# Mutating a minibinder against glycyl-radical enzyme activating protein

The target is glycyl-radical enzyme activating protein, possibly a single domain of it: MENKKGLIFHIIHGSFVDGYGIRTTVFLKGCPLRCLWCCNPEGQKGDPELKYTPAECDSCGRCIPVCPTKAIQLDSVPGKEKPEIDRKLCTDCGKCIEVCYREALAYFGSYIGVDELFDLVKKDEQFYRSSGGGVTIGGGEPTFQPLFTLGLIRKCRENYIHTAVDTCGYTLTSEGFNVLKETDLLLFDLKHMDPVVHRKITGVSNEPILKNLERLNDMGKAIIIRIPLIPGYTDAPQNIKSTAEFLSGLKSVERVDLLAYHQYGSVKYGQLGRVYQLHVQSYTQEQLDDIKDIFEKYGLNVQLGG

The starting minibinder is: MTEIEKYAFLLMANAYAIAEQIGVENLTEDQRKKLKLLFKLLQFYVKNPSEEIKELRKRVRKIL

Structure prediction before any mutation:
Amino acid sequence: MENKKGLIFHIIHGSFVDGYGIRTTVFLKGCPLRCLWCCNPEGQKGDPELKYTPAECDSCGRCIPVCPTKAIQLDSVPGKEKPEIDRKLCTDCGKCIEVCYREALAYFGSYIGVDELFDLVKKDEQFYRSSGGGVTIGGGEPTFQPLFTLGLIRKCRENYIHTAVDTCGYTLTSEGFNVLKETDLLLFDLKHMDPVVHRKITGVSNEPILKNLERLNDMGKAIIIRIPLIPGYTDAPQNIKSTAEFLSGLKSVERVDLLAYHQYGSVKYGQLGRVYQLHVQSYTQEQLDDIKDIFEKYGLNVQLGG
Amino acid sequence: MTEIEKYAFLLMANAYAIAEQIGVENLTEDQRKKLKLLFKLLQFYVKNPSEEIKELRKRVRKIL
């Protein structure tokens, strides 16, 4: 790889929710899916994106004259005069960032080399060894940057650091599949069994995902299935039963994690100038227990939460 | 703060933020065990904690 850099948007040191043990989670930009419930909207686009945090803004106005598309204008609400960004006009060029000394304007996403990123995650090695943890790679979809991701996985392996990949499973290339094949643990999302519904709620068909999952299972990969439970979208009884039946035929599935809907990403949508459109109620414990019981009747090892 | 103490503070703050986003009542038993382990390991790095670290430790203990 010719000094290839990857585009990441976040690193969480000391995660206890992203696989075995205590982990460092690296979040890559780029995803082929557009899930309605996405908690990492800044991970969907494969390029750096303008981030705006109005609470940090001091209303200096320096960003307005430097914008080449005139995408930045003052909000005319009295007592609340802060810049507003017309995202239809904005090209993410970053000229406004250069003059925003409060850093209310910044980028989501930064480029980093494999060796530099490895040095950052290596700092946590003591916690990996003490807990059975390692590095988790997620964000958007890690197979969207397959050569960079594989470079990190191989560097971790050379240094005896466990890797996990948090994946939607949608990859159509051998390079992307090699990421899934070479990682030690797969945190594999399975969102809907009906390919038409899957396309409606995520933007892609599930057929490549299911094919990839079966290949990985036949290879004996360590797999934790992650089921996002979204009221009215993924939790129809027919889908739950079809999912459980499908998984019951896979020998390499270690555990099924039922991830009840929570709204984690609403601030991030605002920072990108987007509207979070999903408005659903939380599950009751009884509802979650009922769904868990269905999966357990198929002989699966089920956990509420991840 | 020393560099190792700044690092410990960062990890504690990240762990607290994750727990707060999930909601304390929604943590699994396994997640609680991992959080307790992380907190225990980080205590070894900070013998004379600043007031900021003391307050963060207090918040973390409330959720454990």

All structures and binding effects here are model predictions, and experiments might show something different.

## Design 1

With I18->Y/K34->E/L41->Y, the modelled interface deteriorates relative to the starting design, which remains the current lead. In the binder's first helix, Y18 touches target I12 instead of S15. In the second, E34 moves its hydrogen bond from the backbone of target G19 to that of G21, and Y41 trades target S130 for Q126. Binder L38 and L42 also lose contacts, so the larger rings may disturb neighboring packing, though no mutation can be singled out.

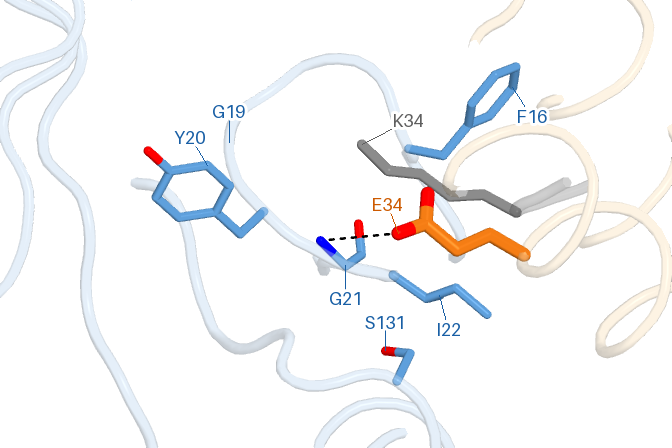
K34->E near target F16, G19 and G21, with the old side chain gray, the new one orange and target residues blue. Here and below, any dashes link polar atoms that lie close in one sampled model; the description keeps to bonds found in a majority of the models.

## Design 2

E20->M leaves the modelled interface essentially unchanged and is not kept. Neither side chain at this first-helix position makes steady contact with the target, which probably explains why removing the charge matters so little.

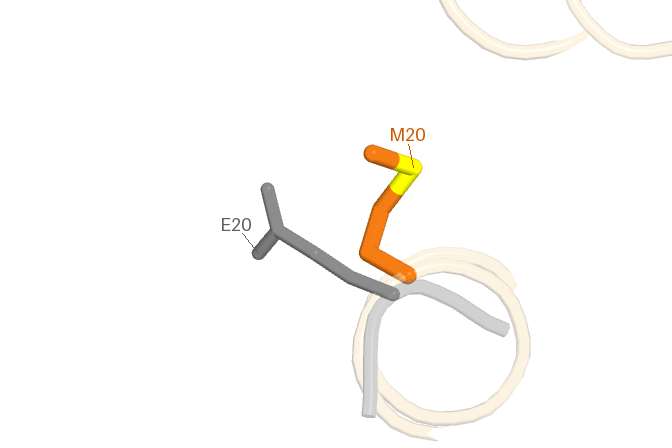
E20->M, with no target residue close enough to draw.

## Design 3

L42->R makes the modelled interface deteriorate, so the current lead stands. Leucine in the second helix rests against target F127, whereas arginine finds no steady partner. Binder L11 also loses target G14, and binder Q31 loses V17. A long, charged side chain may be awkward beside this aromatic ring.

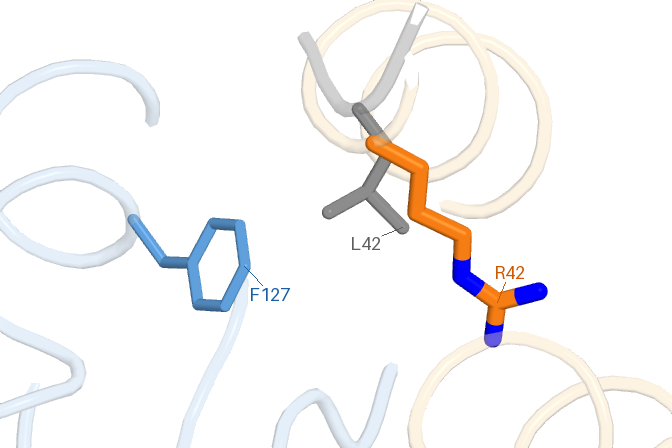
L42->R beside target F127.

## Design 4

After A15->I/I22->V/L38->I, the modelled interface deteriorates sharply, and the design is dropped. In the current lead, binder A15 lies against target F16, binder L38 meets G14, I22 and F127, and binder I22 only grazes the target. The variant cannot be placed reliably. Crowding at 15 or altered branching at 38 could be responsible.

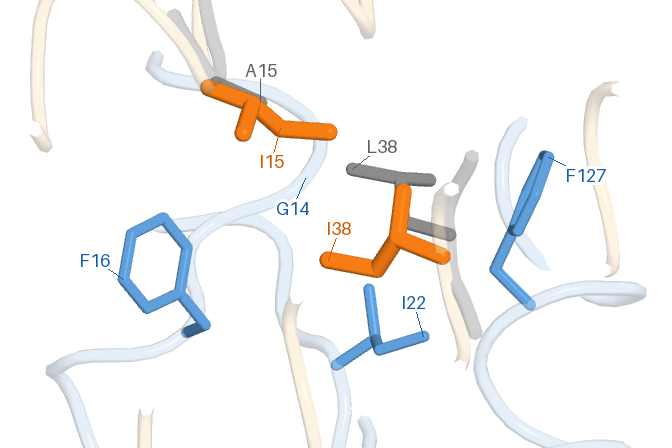
L38->I and A15->I, with target G14, F16, I22 and F127.

## Design 5

N14->Y/Q21->L/L35->Y is rejected, as the modelled interface deteriorates severely. Binder N14 normally hydrogen-bonds to the backbone of target H13, while binder Q21 touches Y264 and binder L35 touches F16. With no trustworthy binding geometry for the variant, a poor fit of the bulky tyrosines is only a conjecture.

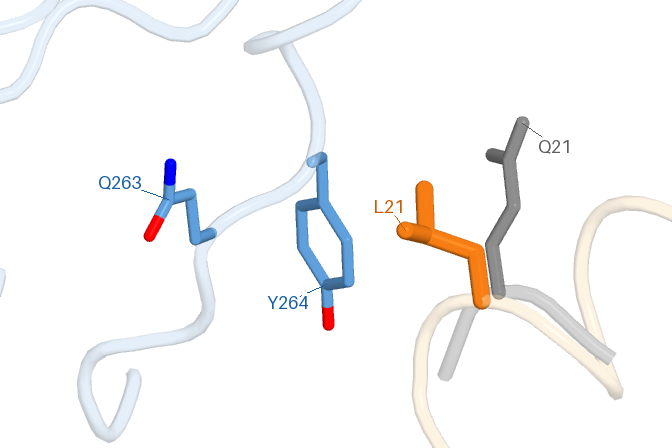
Q21->L near target Q263 and Y264, with the variant laid onto the earlier design's pose.

## Design 6

Under K34->R/L41->Y/L42->F, the modelled interface deteriorates, and the mutations are discarded. Binder R34 adds a hydrogen bond to the backbone of target F16, and binder Y41 forms one with S130. However, binder F42, L38 and Y45 all lack the earlier contacts with target F127. The new bonds apparently cannot make up for poorer packing around that ring.

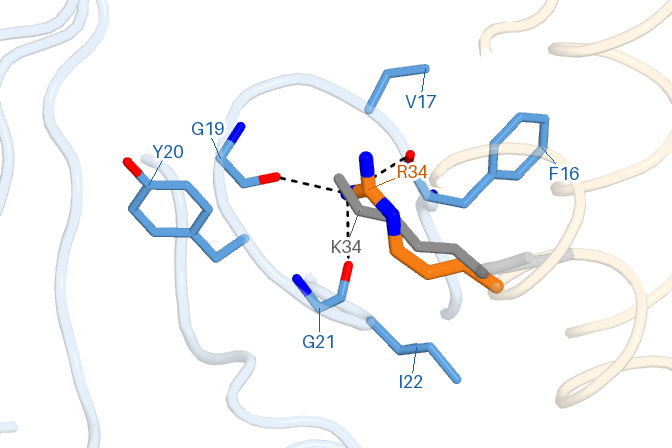
K34->R among target F16, V17, G19 and G21.

## Design 7

The combination N14->D/Q21->P/L35->R causes the modelled interface to deteriorate and is set aside. Each mutated residue keeps its partner: target H13, Y264 and F16, respectively. The losses lie elsewhere, including binder A15's contact with F16 and binder Y45's hydrogen bond to Q126. Proline may strain the first helix, or arginine may suit the nonpolar F16 poorly.

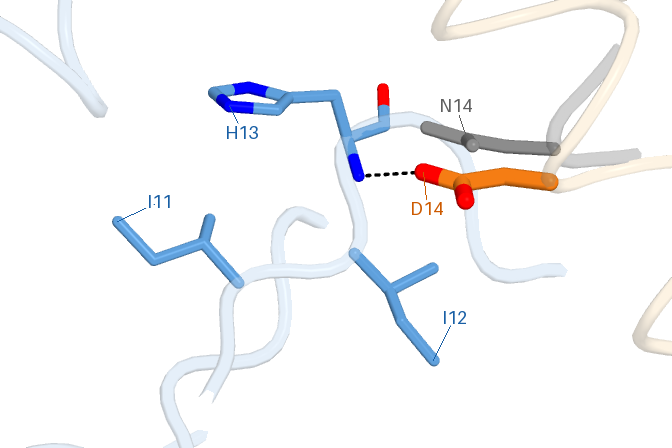
N14->D beside target I11, I12 and H13.

## Design 8

With Y7->W/N26->Q/Q31->V, the modelled interface deteriorates greatly, leaving the current lead in place. Binder Y7 had hydrogen-bonded to target D124 and leaned on F127, binder Q31 had covered F16 and V17, and loop residue N26 had just brushed the target. Tryptophan is bulkier than tyrosine and valine shorter than glutamine, but the variant's placement is too uncertain to show which matters.

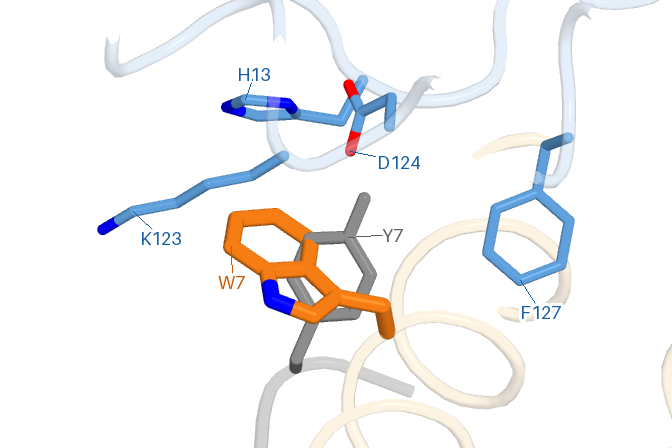
Y7->W with target H13, K123, D124 and F127.

## Design 9

L42->Q improves the modelled interface and gives a new current lead. Like arginine, glutamine makes no steady target contact here, so losing F127 cannot alone explain design 3. Binder E3 gains a salt bridge to target K123, binder Y7 shifts from D124 and F127 to K123, and the backbone of binder Q21 hydrogen-bonds to Y264. The benefit may be indirect, with a neutral polar residue letting the helices settle differently.

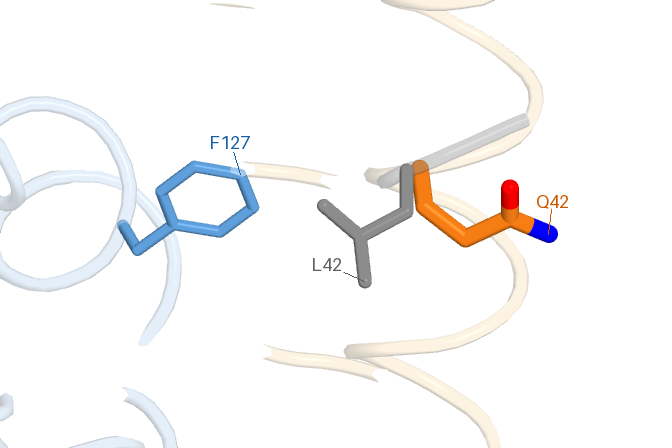
L42->Q beside target F127.

## Design 10

Adding Y45->L improves the modelled interface again, and this design becomes the current lead. In the second helix, leucine keeps tyrosine's contact with target F127 but gives up the hydrogen bond to Q126. Binder Y7 returns to D124 and F127, and binder L38 regains G14, although the salt bridge disappears. A smaller side chain may leave its neighbors more room around F127.

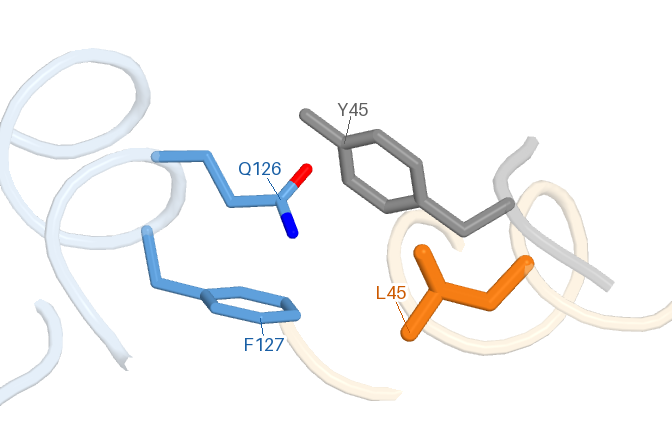
Y45->L next to target Q126 and F127.

## Design 11

With Y7->I/L41->I/L45->K, the modelled interface improves, and all three mutations enter the current lead. Binder I7 loses the hydrogen bond to target D124 but sits against K123 and F127. Binder I41 adds S131 to its contacts with F127 and S130, while binder K45 leaves F127 to hydrogen-bond with Q126. Binder Q42 now reaches F127 too. Compact aliphatic groups around the ring, with a polar group at the edge, plausibly fit well, but the credit cannot be divided.

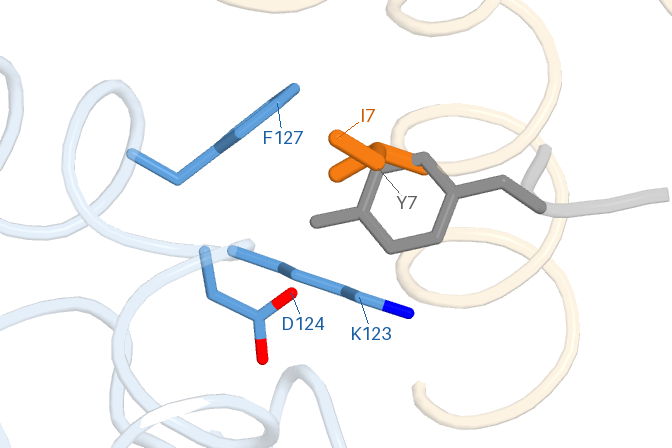
Y7->I with target K123, D124 and F127.

## Design 12

E5->D makes no appreciable difference to the modelled interface and is not carried forward. This mutation shortens an acidic side chain in the first helix, and neither version steadily touches the target.

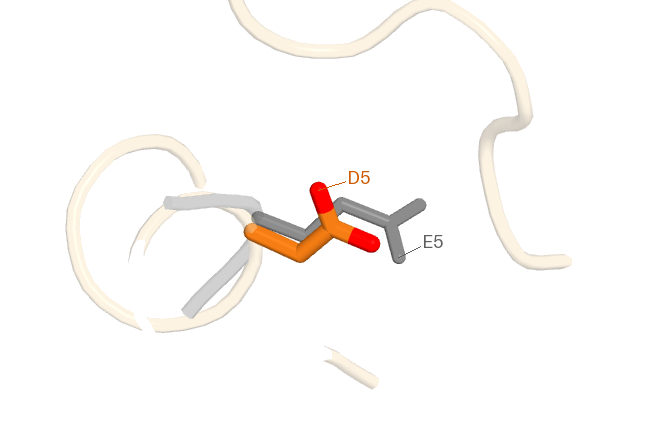
E5->D, with no target residue near enough to show.

## Design 13

Q21->N/L37->Q/I41->M makes the modelled interface deteriorate markedly, so the current lead is retained. Binder N21 loses target Y264, binder M41 loses S131, and binder Q42 slips off F127. Binder Q37 gains a hydrogen bond to the backbone of target S130, which seems poor compensation for the lost packing.

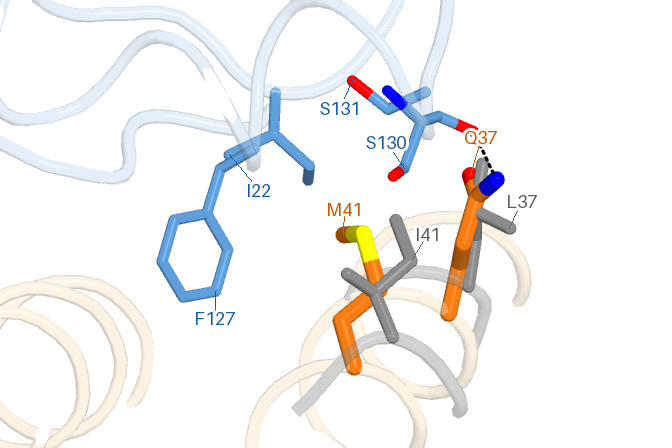
I41->M and L37->Q near target I22, F127, S130 and S131.

## Design 14

On introducing A15->L/I18->N/Q21->I, the modelled interface deteriorates steeply, and the design is abandoned. Binder L15 spreads over target G14, S15 and F16, and binder I21 still touches Y264. Binder N18, however, scarcely reaches the S15–V17 stretch that isoleucine covered. Lost hydrophobic cover is a plausible cause, as is extra bulk at 15.

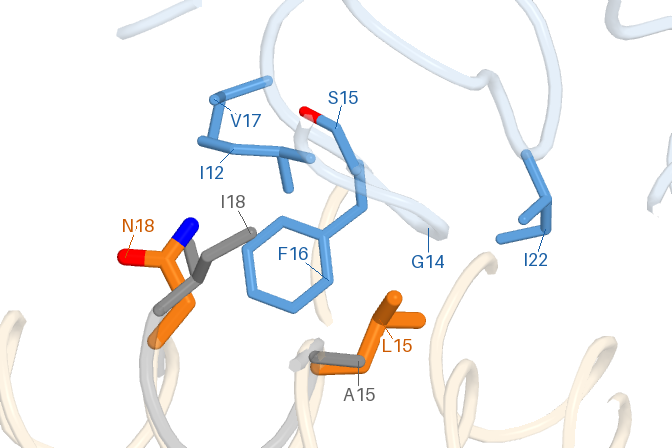
A15->L and I18->N with target G14, S15, F16 and V17.

## Design 15

After Q21->D, the modelled interface holds about level, and the current lead stays. Glutamine's packing against target Y264 gives way to a hydrogen bond from the binder's backbone. This tolerance cautions against blaming position 21 alone for the earlier combinations.

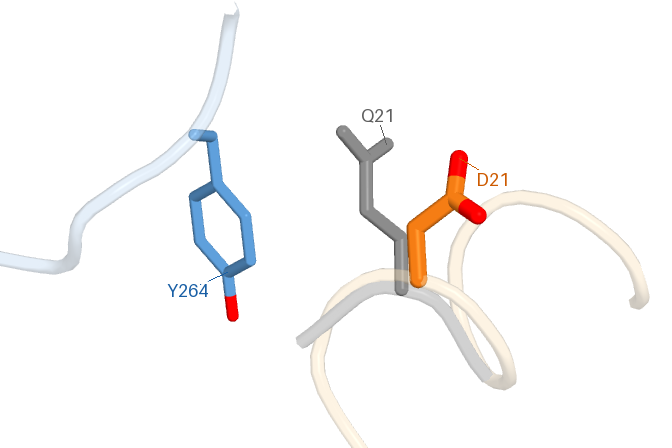
Q21->D beside target Y264.

## What the target wants

Design 11 is the best overall. It differs from the start by Y7->I/L41->I/L42->Q/Y45->K, and its modelled interface is greatly improved and confidently predicted.

Its sequence is: MTEIEKIAFLLMANAYAIAEQIGVENLTEDQRKKLKLLFKIQQFKVKNPSEEIKELRKRVRKIL

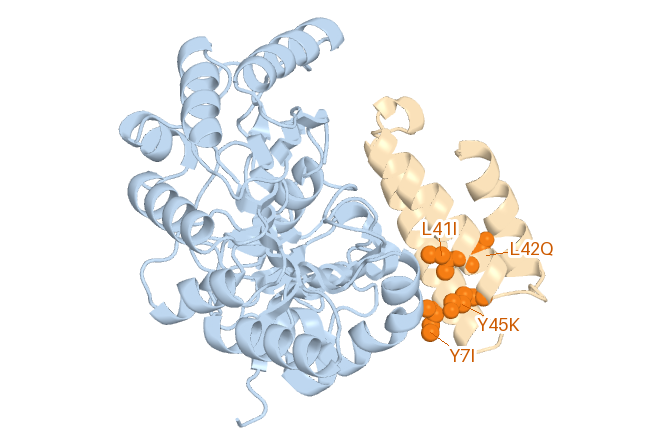
The final complex, with the target pale blue, the binder pale orange and side chains that differ from the start as orange spheres.

The predictions favor a binder that encloses two target phenylalanines. Around F16, they favor small A15, aliphatic I18, L27 and L35, and the long side chains of Q31 and K34. Binder N14 and K34 add hydrogen bonds to the target backbone at H13 and G19. These residues were either never mutated or mutated only in combination, so their individual requirements remain uncertain.

Around target F127, the predictions favor aliphatic side chains at binder 7, 11, 38 and 41, with glutamine at 42. At binder 45, leucine outperforms tyrosine, and lysine reaching target Q126 belongs to the best combination. Binder positions 5, 20 and 21 tolerate the single mutations tried.

The predictions disfavor arginine at binder 42. More tentatively, they disfavor enlarging 15, replacing I18 with a short polar residue, and placing bulky aromatics at 7, 14, 35, 41 or 42. Extra hydrogen bonds do not appear to repay lost packing around the target's two rings.